# Antibody Fv substitutions against a PIN domain-containing protein

The target was a PIN domain-containing protein from Actinomycetes.

Target sequence: MSGTWVLDSEALSLYLRGDRAMTARLAVASKRDVRVITSAATIVEADPQGAHTARLAWALSRLVVEPVTKETAKEAITRMKDSGRTGGHKYALDAIVAATARAAQPPVTVLTSDLDDLKPLCGKQVEVRQV

Starting Fv: VH: EVQLVESGGGLVQPGGSLRLSCAASGFTYEYPLAHWVRQAPGKGLEWVGWISMYSGATDYADSVKGRFTISADTSKNTAYLQMNSLRAEDTAVYYCARQYQKIYYWGQGTLVTVSS VL: DIQMTQSPSSLSASVGDRVTITCRASQDIILDLAWYQQKPGKAPKLLIYSADILQSGVPSRFSGSGSGTDFTLTISSLQPEDFATYYCQQYYEPRVTFGQGTKVEIK

Structure prediction before any mutation:
Amino acid sequence: MSGTWVLDSEALSLYLRGDRAMTARLAVASKRDVRVITSAATIVEADPQGAHTARLAWALSRLVVEPVTKETAKEAITRMKDSGRTGGHKYALDAIVAATARAAQPPVTVLTSDLDDLKPLCGKQVEVRQV
Amino acid sequence: EVQLVESGGGLVQPGGSLRLSCAASGFTYEYPLAHWVRQAPGKGLEWVGWISMYSGATDYADSVKGRFTISADTSKNTAYLQMNSLRAEDTAVYYCARQYQKIYYWGQGTLVTVSS
Amino acid sequence: DIQMTQSPSSLSASVGDRVTITCRASQDIILDLAWYQQKPGKAPKLLIYSADILQSGVPSRFSGSGSGTDFTLTISSLQPEDFATYYCQQYYEPRVTFGQGTKVEIK
């Protein structure tokens, strides 16, 4: 019984830059047979400068990239409404991450630098861990 | 079952060009890296480069950068290695390998001989 | 690039022997190390990844250990089919590299 870890854009960016703690976490996930995923939407923010094209391709080859489907979008809208986060475009990507996590095989943990935004969107069924 | 078949090896003169192909079947993952790895006679494994079958991003070993180009046709699930300005030291068996999370699937190899 | 150095470059052993091969990375690669077996005329075969995780179908006499810069492959009781060349490989960074190989020969 393994479970799922979800990387948001900041967690993915740490991995792209070779952050030692994040690299060690992914090695531990491999040892625990944990499925490591990210949303296709997360890619948009992970390398905003375009500086790491080869590293991004390499990182994505080591992860599962989940598509953003109509079902994902519907759930993201619901999560924004239910958590009171209906303003501004910045919640849309976090809501998509939360929707992706809520659909993944439990137990699910989201790795993020922004607990305050992700916890309400994810709800109690998803653990949110700061990285 | 995943199968990789390399083709295109042969004898070529120094300064010449050759194009290798690696056709994959049974592979269904969206973000595979396609690697080329070579082995000179009696020598160890040397990574040549990779391409993302998804994005087309590439990376190369310094020994081949500027002379070799990796490309892909995702509709055929095929990766290519274009080798230009070939040298005697490029003589090797060339393997393709497909990576999803780890390098796991290897082809049988195709021999390239660069000789006058 | 990260350089991978194997020791020894070759060794002679008998069936039943315990064989140990070492691999050192020029910088810390955490646990991102794989071991391959290659027999003449064949493609490499993955034995171990993440330093110590046995690939499916690999006999339990193979084991890996180590982290950081120093890694070890052990064959607890050498079998006739284990005479081959063994390679370590780092995948810590996109520009992957292999060790130079260790040839295990029959004594």

All structures and binding effects here were computed rather than measured, and may be mistaken.

## The heavy-chain loops around target S61 and R62

The first variant carried HC K102N (HC and LC are the binder's heavy and light chains, each numbered sequentially). The original CDR-H3 lysine had no stable contact with the target. Relative to the starting Fv, the variant was predicted to bind better, and it became the baseline. The asparagine only grazed target R62, while HC L33 gained packing against target A57 and HC Y54 against target L60. Removing a positive charge beside an arginine probably relieved repulsion.

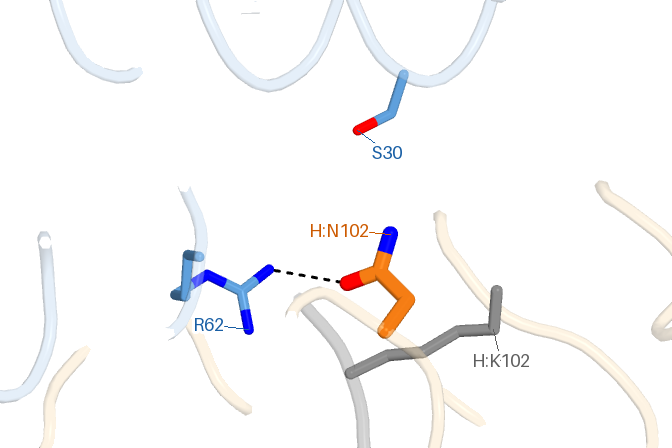
HC K102N near target S30 and R62, with the old side chain gray, the new one orange and target residues blue. Each close-up shows one of several predicted models, with close polar atoms joined by dashes; the text follows the consensus of the predictions, so the two can differ.

Next came HC S55K + HC N102D + LC D28K. The serine had brushed target A57, the asparagine had brushed target R62, and the aspartate had formed a salt bridge with target R20. Computed binding was weaker than the baseline's. HC D102 bridged to target R62 and hydrogen-bonded to target S30, and HC K55 lay against target H52, but the R20 bridge was gone. Placing lysine beside that arginine may have outweighed the gains.

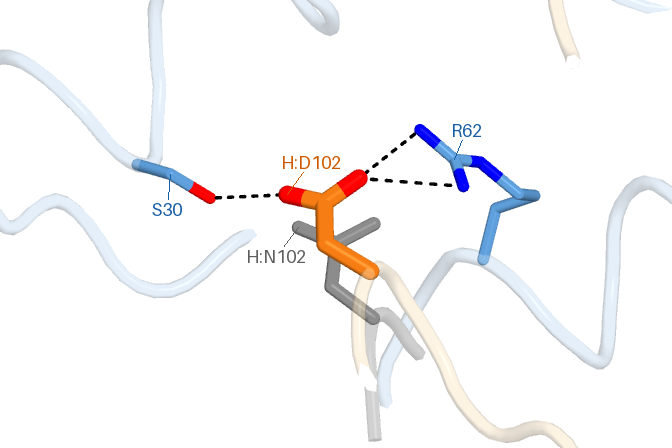
HC N102D with target S30 and R62.

HC Y31K + LC Y92S replaced two tyrosines, the first resting on target L60 and V65, the second on target T23. With these substitutions, predicted binding went down sharply. The lysine found no lasting partner, and the serine only skimmed target R55 and W58. Lost aromatic packing was the likely cause, though the two sites could not be separated.

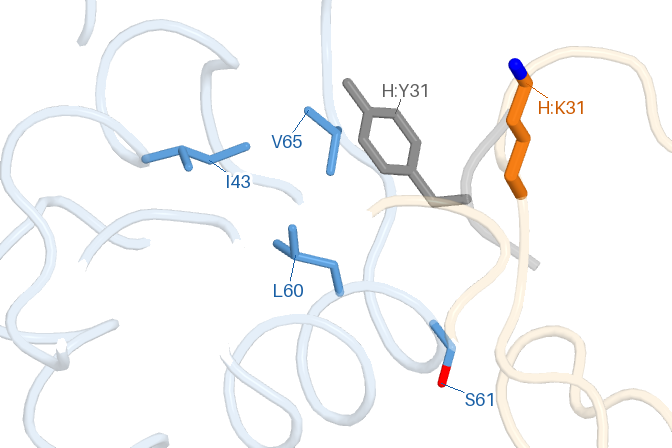
HC Y31K with target I43, L60, S61 and V65.

In CDR-H3, HC Y100L + HC N102S changed a tyrosine lightly touching target S61, L63 and V64, and the asparagine near target R62. Predicted affinity was badly compromised. The leucine kept just a glancing contact with target S61, and the serine made no steady one. HC Q99 lost its hydrogen bond to target S61 and HC Q101 its packing on target R62, suggesting that the replaced residues had helped position the loop.

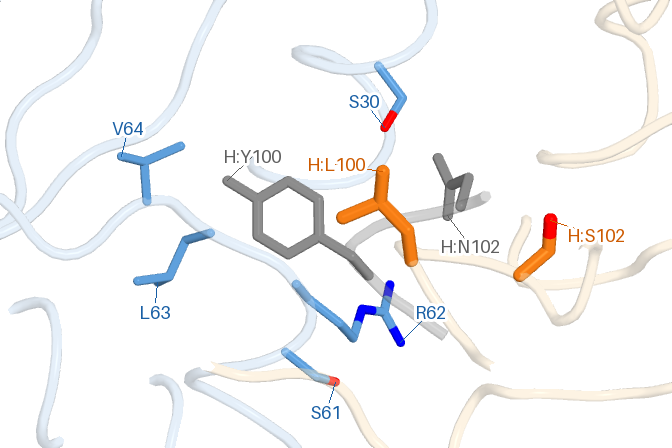
HC Y100L + HC N102S with target S30 and S61 through V64.

HC L33N + HC Q101T + LC P94A involved a leucine covering target A57, W58 and S61, a glutamine bonded backbone to backbone with target S61 and lying against R62, and a proline against target R55 and W58. Relative to the baseline, the variant was predicted to bind far worse. The threonine preserved the glutamine's contacts, but the asparagine hardly reached target S61 and the alanine kept only target W58. HC Y31 also came off target L60 and V65. Thinner nonpolar packing along this helix plausibly explained the drop.

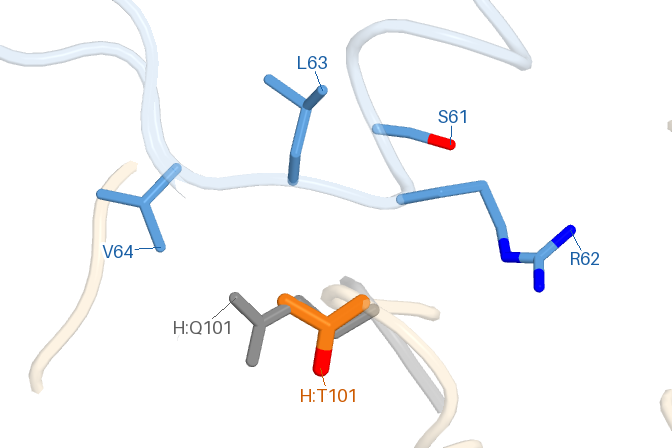
HC Q101T with target S61, R62, L63 and V64.

HC L33Y + HC T58D + LC S50N changed that same leucine, a threonine grazing target A54, and a serine grazing target S30 and K31. Modelled binding was much weaker than the baseline's. The complex could not be placed reliably, so no new contacts were available to explain it. Crowding by the larger tyrosine was one possibility.

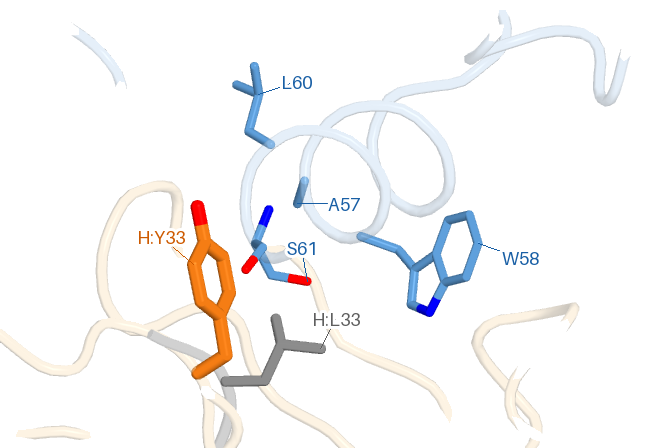
HC L33Y with target A57, W58, L60 and S61.

## The light-chain loops and the CDR-H1 edge

HC Y31G + LC D52V removed the ring on target L60 and V65 and the CDR-L2 carboxylate paired with target K31. With both applied, expected binding fell steeply. The glycine held no stable contact, and the valine merely brushed target K31. Giving up a hydrophobic patch and a salt bridge together probably cost more than new polar contacts to target S30 and R62 returned.

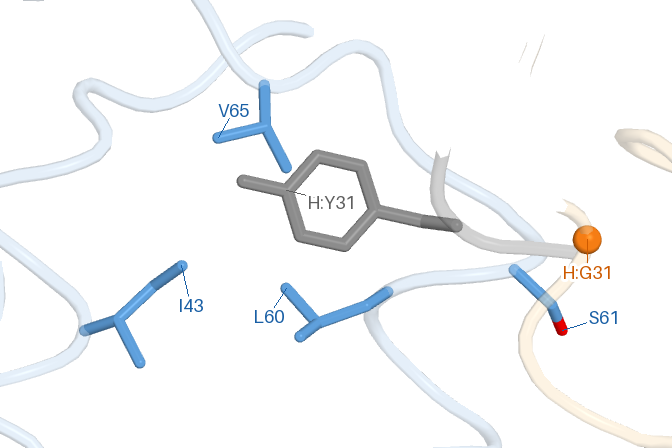
HC Y31G with target I43, L60, S61 and V65.

In HC S52A + LC I30P, the serine had been just touching target A57, while the CDR-L1 isoleucine had covered target R20, T23 and A24. Predicted affinity was reduced. The alanine behaved much like the serine, but the proline no longer packed against target A24. Its shorter reach and constrained backbone may have suited the helix surface less well.

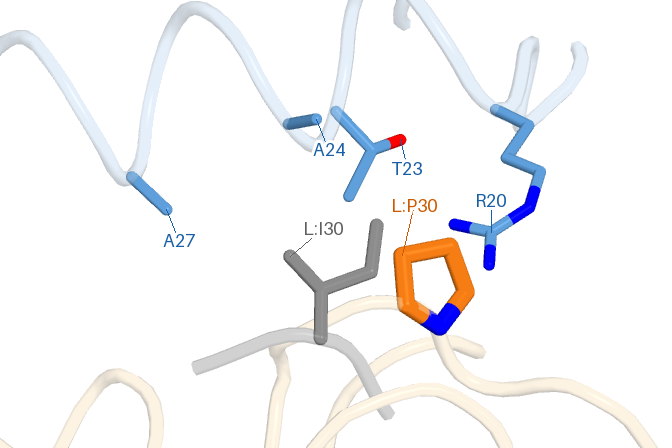
LC I30P with target R20, T23, A24 and A27.

LC Y92W enlarged the CDR-L3 aromatic that sat on target T23. Relative to the baseline, this single substitution was predicted to bind far worse. The tryptophan still met target T23, but LC I30 lost that contact, and LC Y91 and LC V96 came away from target W58. The bulkier ring may have displaced its neighbors, although these shifts did not clearly account for so large an effect.

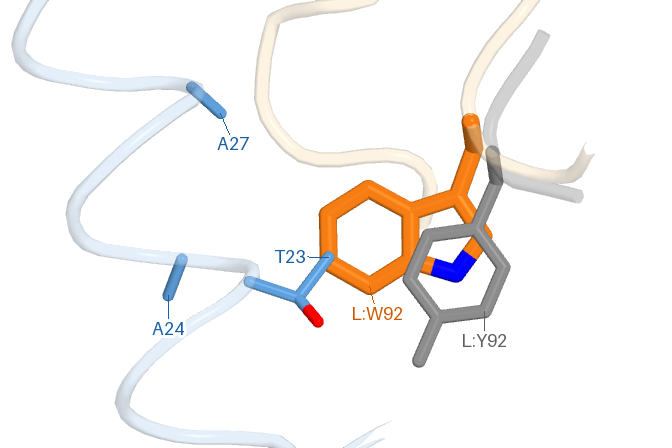
LC Y92W with target T23, A24 and A27.

## CDR-H3 and the flanking helix surfaces

HC Q101L + LC Y49F changed the glutamine at target S61 and R62, along with a framework tyrosine that had no consistent target contact. Computed binding was stronger than the baseline's, and both substitutions were carried forward. The leucine kept the backbone hydrogen bond to target S61 and packed against target L63 as well as R62, while the phenylalanine remained out of contact. The added nonpolar packing was the likelier explanation, but a framework effect could not be excluded.

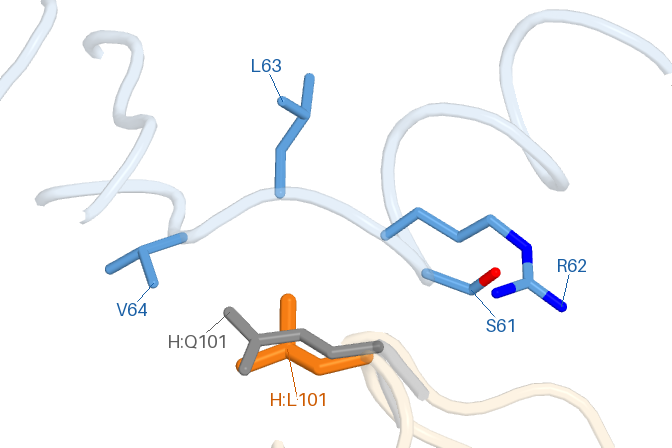
HC Q101L with target S61, R62, L63 and V64.

HC P32S + HC A57V + LC L31I replaced a proline without a steady target partner, an alanine on target T53, and a leucine on target A27 and K31. With these applied, predicted binding went up, and all three joined the baseline. The serine stayed out of contact, but the valine covered target T53, A54 and A57, and the isoleucine added target V28. LC S50 also gained a hydrogen bond to target S30. The two β-branched side chains seemed to fit the helix faces more fully, though neither was tested alone.

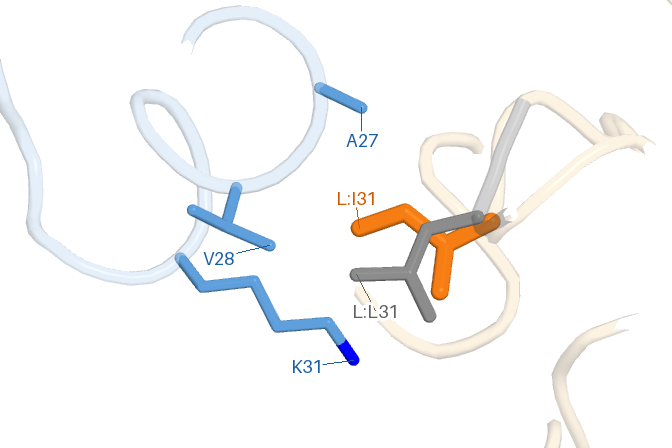
LC L31I with target A27, V28 and K31.

HC Y54S + HC Y104F + LC Y91D exchanged three tyrosines, which had respectively grazed target L60, hydrogen-bonded to target R62 and packed against that arginine. Predicted affinity was essentially unaltered, so the baseline was kept. Neither new HC residue held a contact, whereas LC D91 made a salt bridge and a backbone hydrogen bond with target R62. Gains and losses around the arginine may have cancelled.

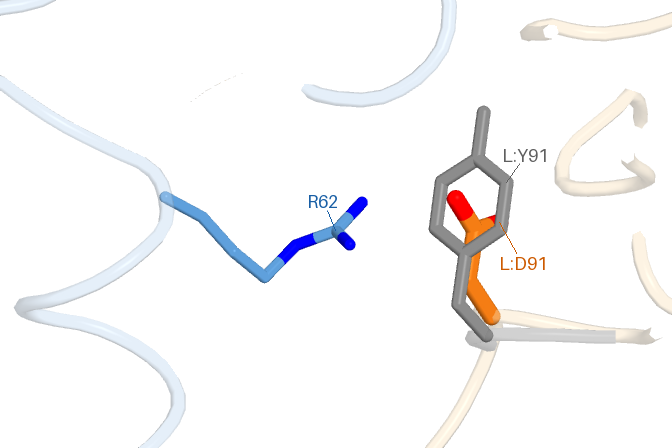
LC Y91D with target R62.

HC L33Q + LC I30D + LC S50Q altered the leucine on target W58 and S61, the isoleucine on target R20, T23 and A24, and the serine bonded to target S30. Relative to the baseline, the variant was expected to bind much worse. Both glutamines kept their predecessors' partners, and HC Q33 added a hydrogen bond to target S61. However, the aspartate only skimmed target T23, and HC W50 lost its packing against target W58. Extra polar contacts apparently could not replace the hydrophobic ones.

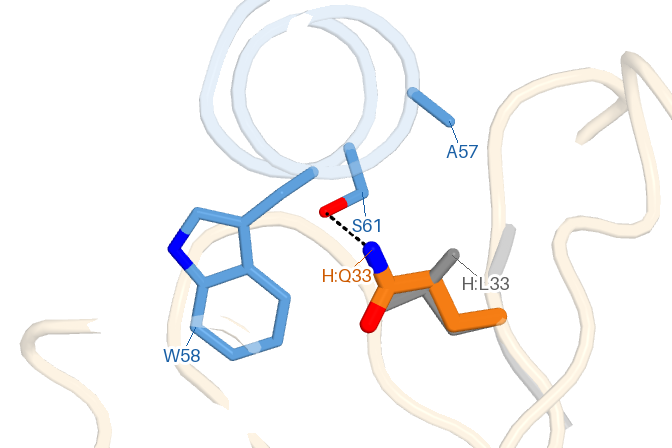
HC L33Q with target A57, W58 and S61.

## CDR-H2 and CDR-H3 along target T53 to L63

HC Y54I + HC V57M + HC L101G changed the tyrosine near target L60, the valine on target T53, A54 and A57, and the leucine on target R62 and L63. Modelled binding was far weaker than the baseline's. The isoleucine had no stable partner, and the methionine matched the valine's contacts. The glycine made backbone hydrogen bonds with target S61 and R62 but offered no side-chain packing. That loss, perhaps with a more flexible CDR-H3, was the most plausible cause.

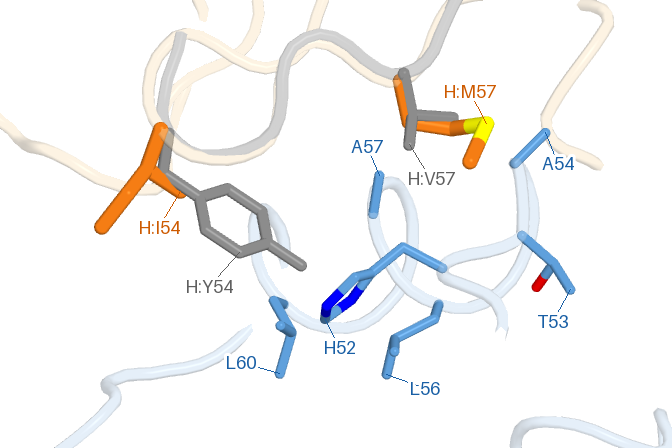
HC V57M + HC Y54I with target H52, T53, A54, A57 and L60.

HC V57Q + HC Q99A + HC N102Q replaced the same valine, a glutamine with two hydrogen bonds to target S61, and the asparagine beside target R62. With these substitutions, predicted binding dropped a long way. HC Q57 hydrogen-bonded to target T53 but let go of A54, and HC A99 scarcely reached target S61. HC Q102 bonded to target S30 as LC S50 lost that bond. Losing the paired bonds to target S61 probably mattered, although it was not isolated.

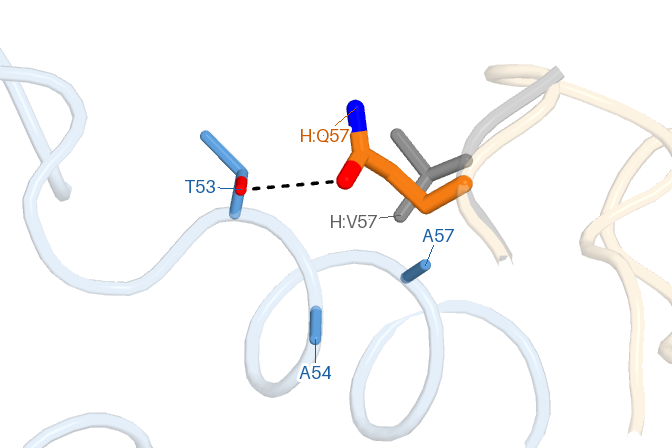
HC V57Q with target T53, A54 and A57.

## The interface as a whole

The best design carried HC P32S + HC A57V + HC Q101L + HC K102N + LC L31I + LC Y49F. It was predicted to bind far better than the starting Fv, with a confidently modelled interface.

Final Fv: VH: EVQLVESGGGLVQPGGSLRLSCAASGFTYEYSLAHWVRQAPGKGLEWVGWISMYSGVTDYADSVKGRFTISADTSKNTAYLQMNSLRAEDTAVYYCARQYLNIYYWGQGTLVTVSS VL: DIQMTQSPSSLSASVGDRVTITCRASQDIIIDLAWYQQKPGKAPKLLIFSADILQSGVPSRFSGSGSGTDFTLTISSLQPEDFATYYCQQYYEPRVTFGQGTKVEIK

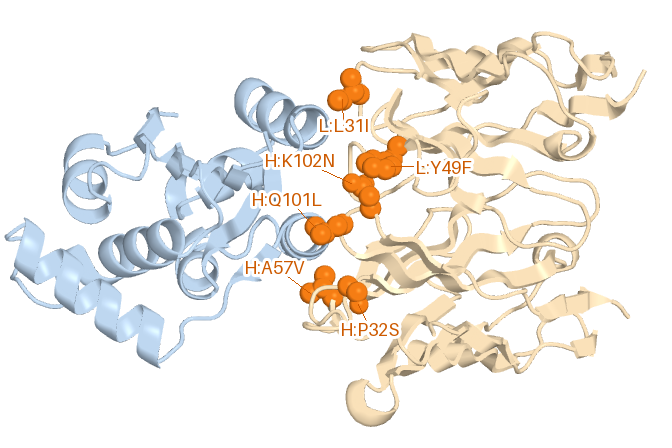
The whole final complex, with the target pale blue, the binder pale orange and side chains that differ from the start as orange spheres.

The predictions favored nonpolar coverage of the target from T53 to V65: an aromatic at HC 31, leucines at HC 33 and HC 101, and valine at HC 57, alongside HC W50 and LC P94. Within that patch, HC Q99 and the HC 101 backbone hydrogen-bonded to target S61, and HC Y100 to the backbone of target L63. Beside target R62, neutral asparagine at HC 102 was preferred to lysine.

On the target helix from R20 to K31, they favored isoleucines at LC 30 and LC 31 and tyrosine at LC 92, with LC I53 adding packing. Aspartates at LC 28 and LC 52 paired with target R20 and K31.

The predictions argued against tryptophan at LC 92. Less certainly, because those substitutions came in groups, they also argued against breaking the two salt bridges, stripping the side chains from HC 31, HC 99 or HC 101, and making HC 33 or LC 30 polar. New hydrogen bonds repeatedly failed to rescue variants that had lost hydrophobic packing.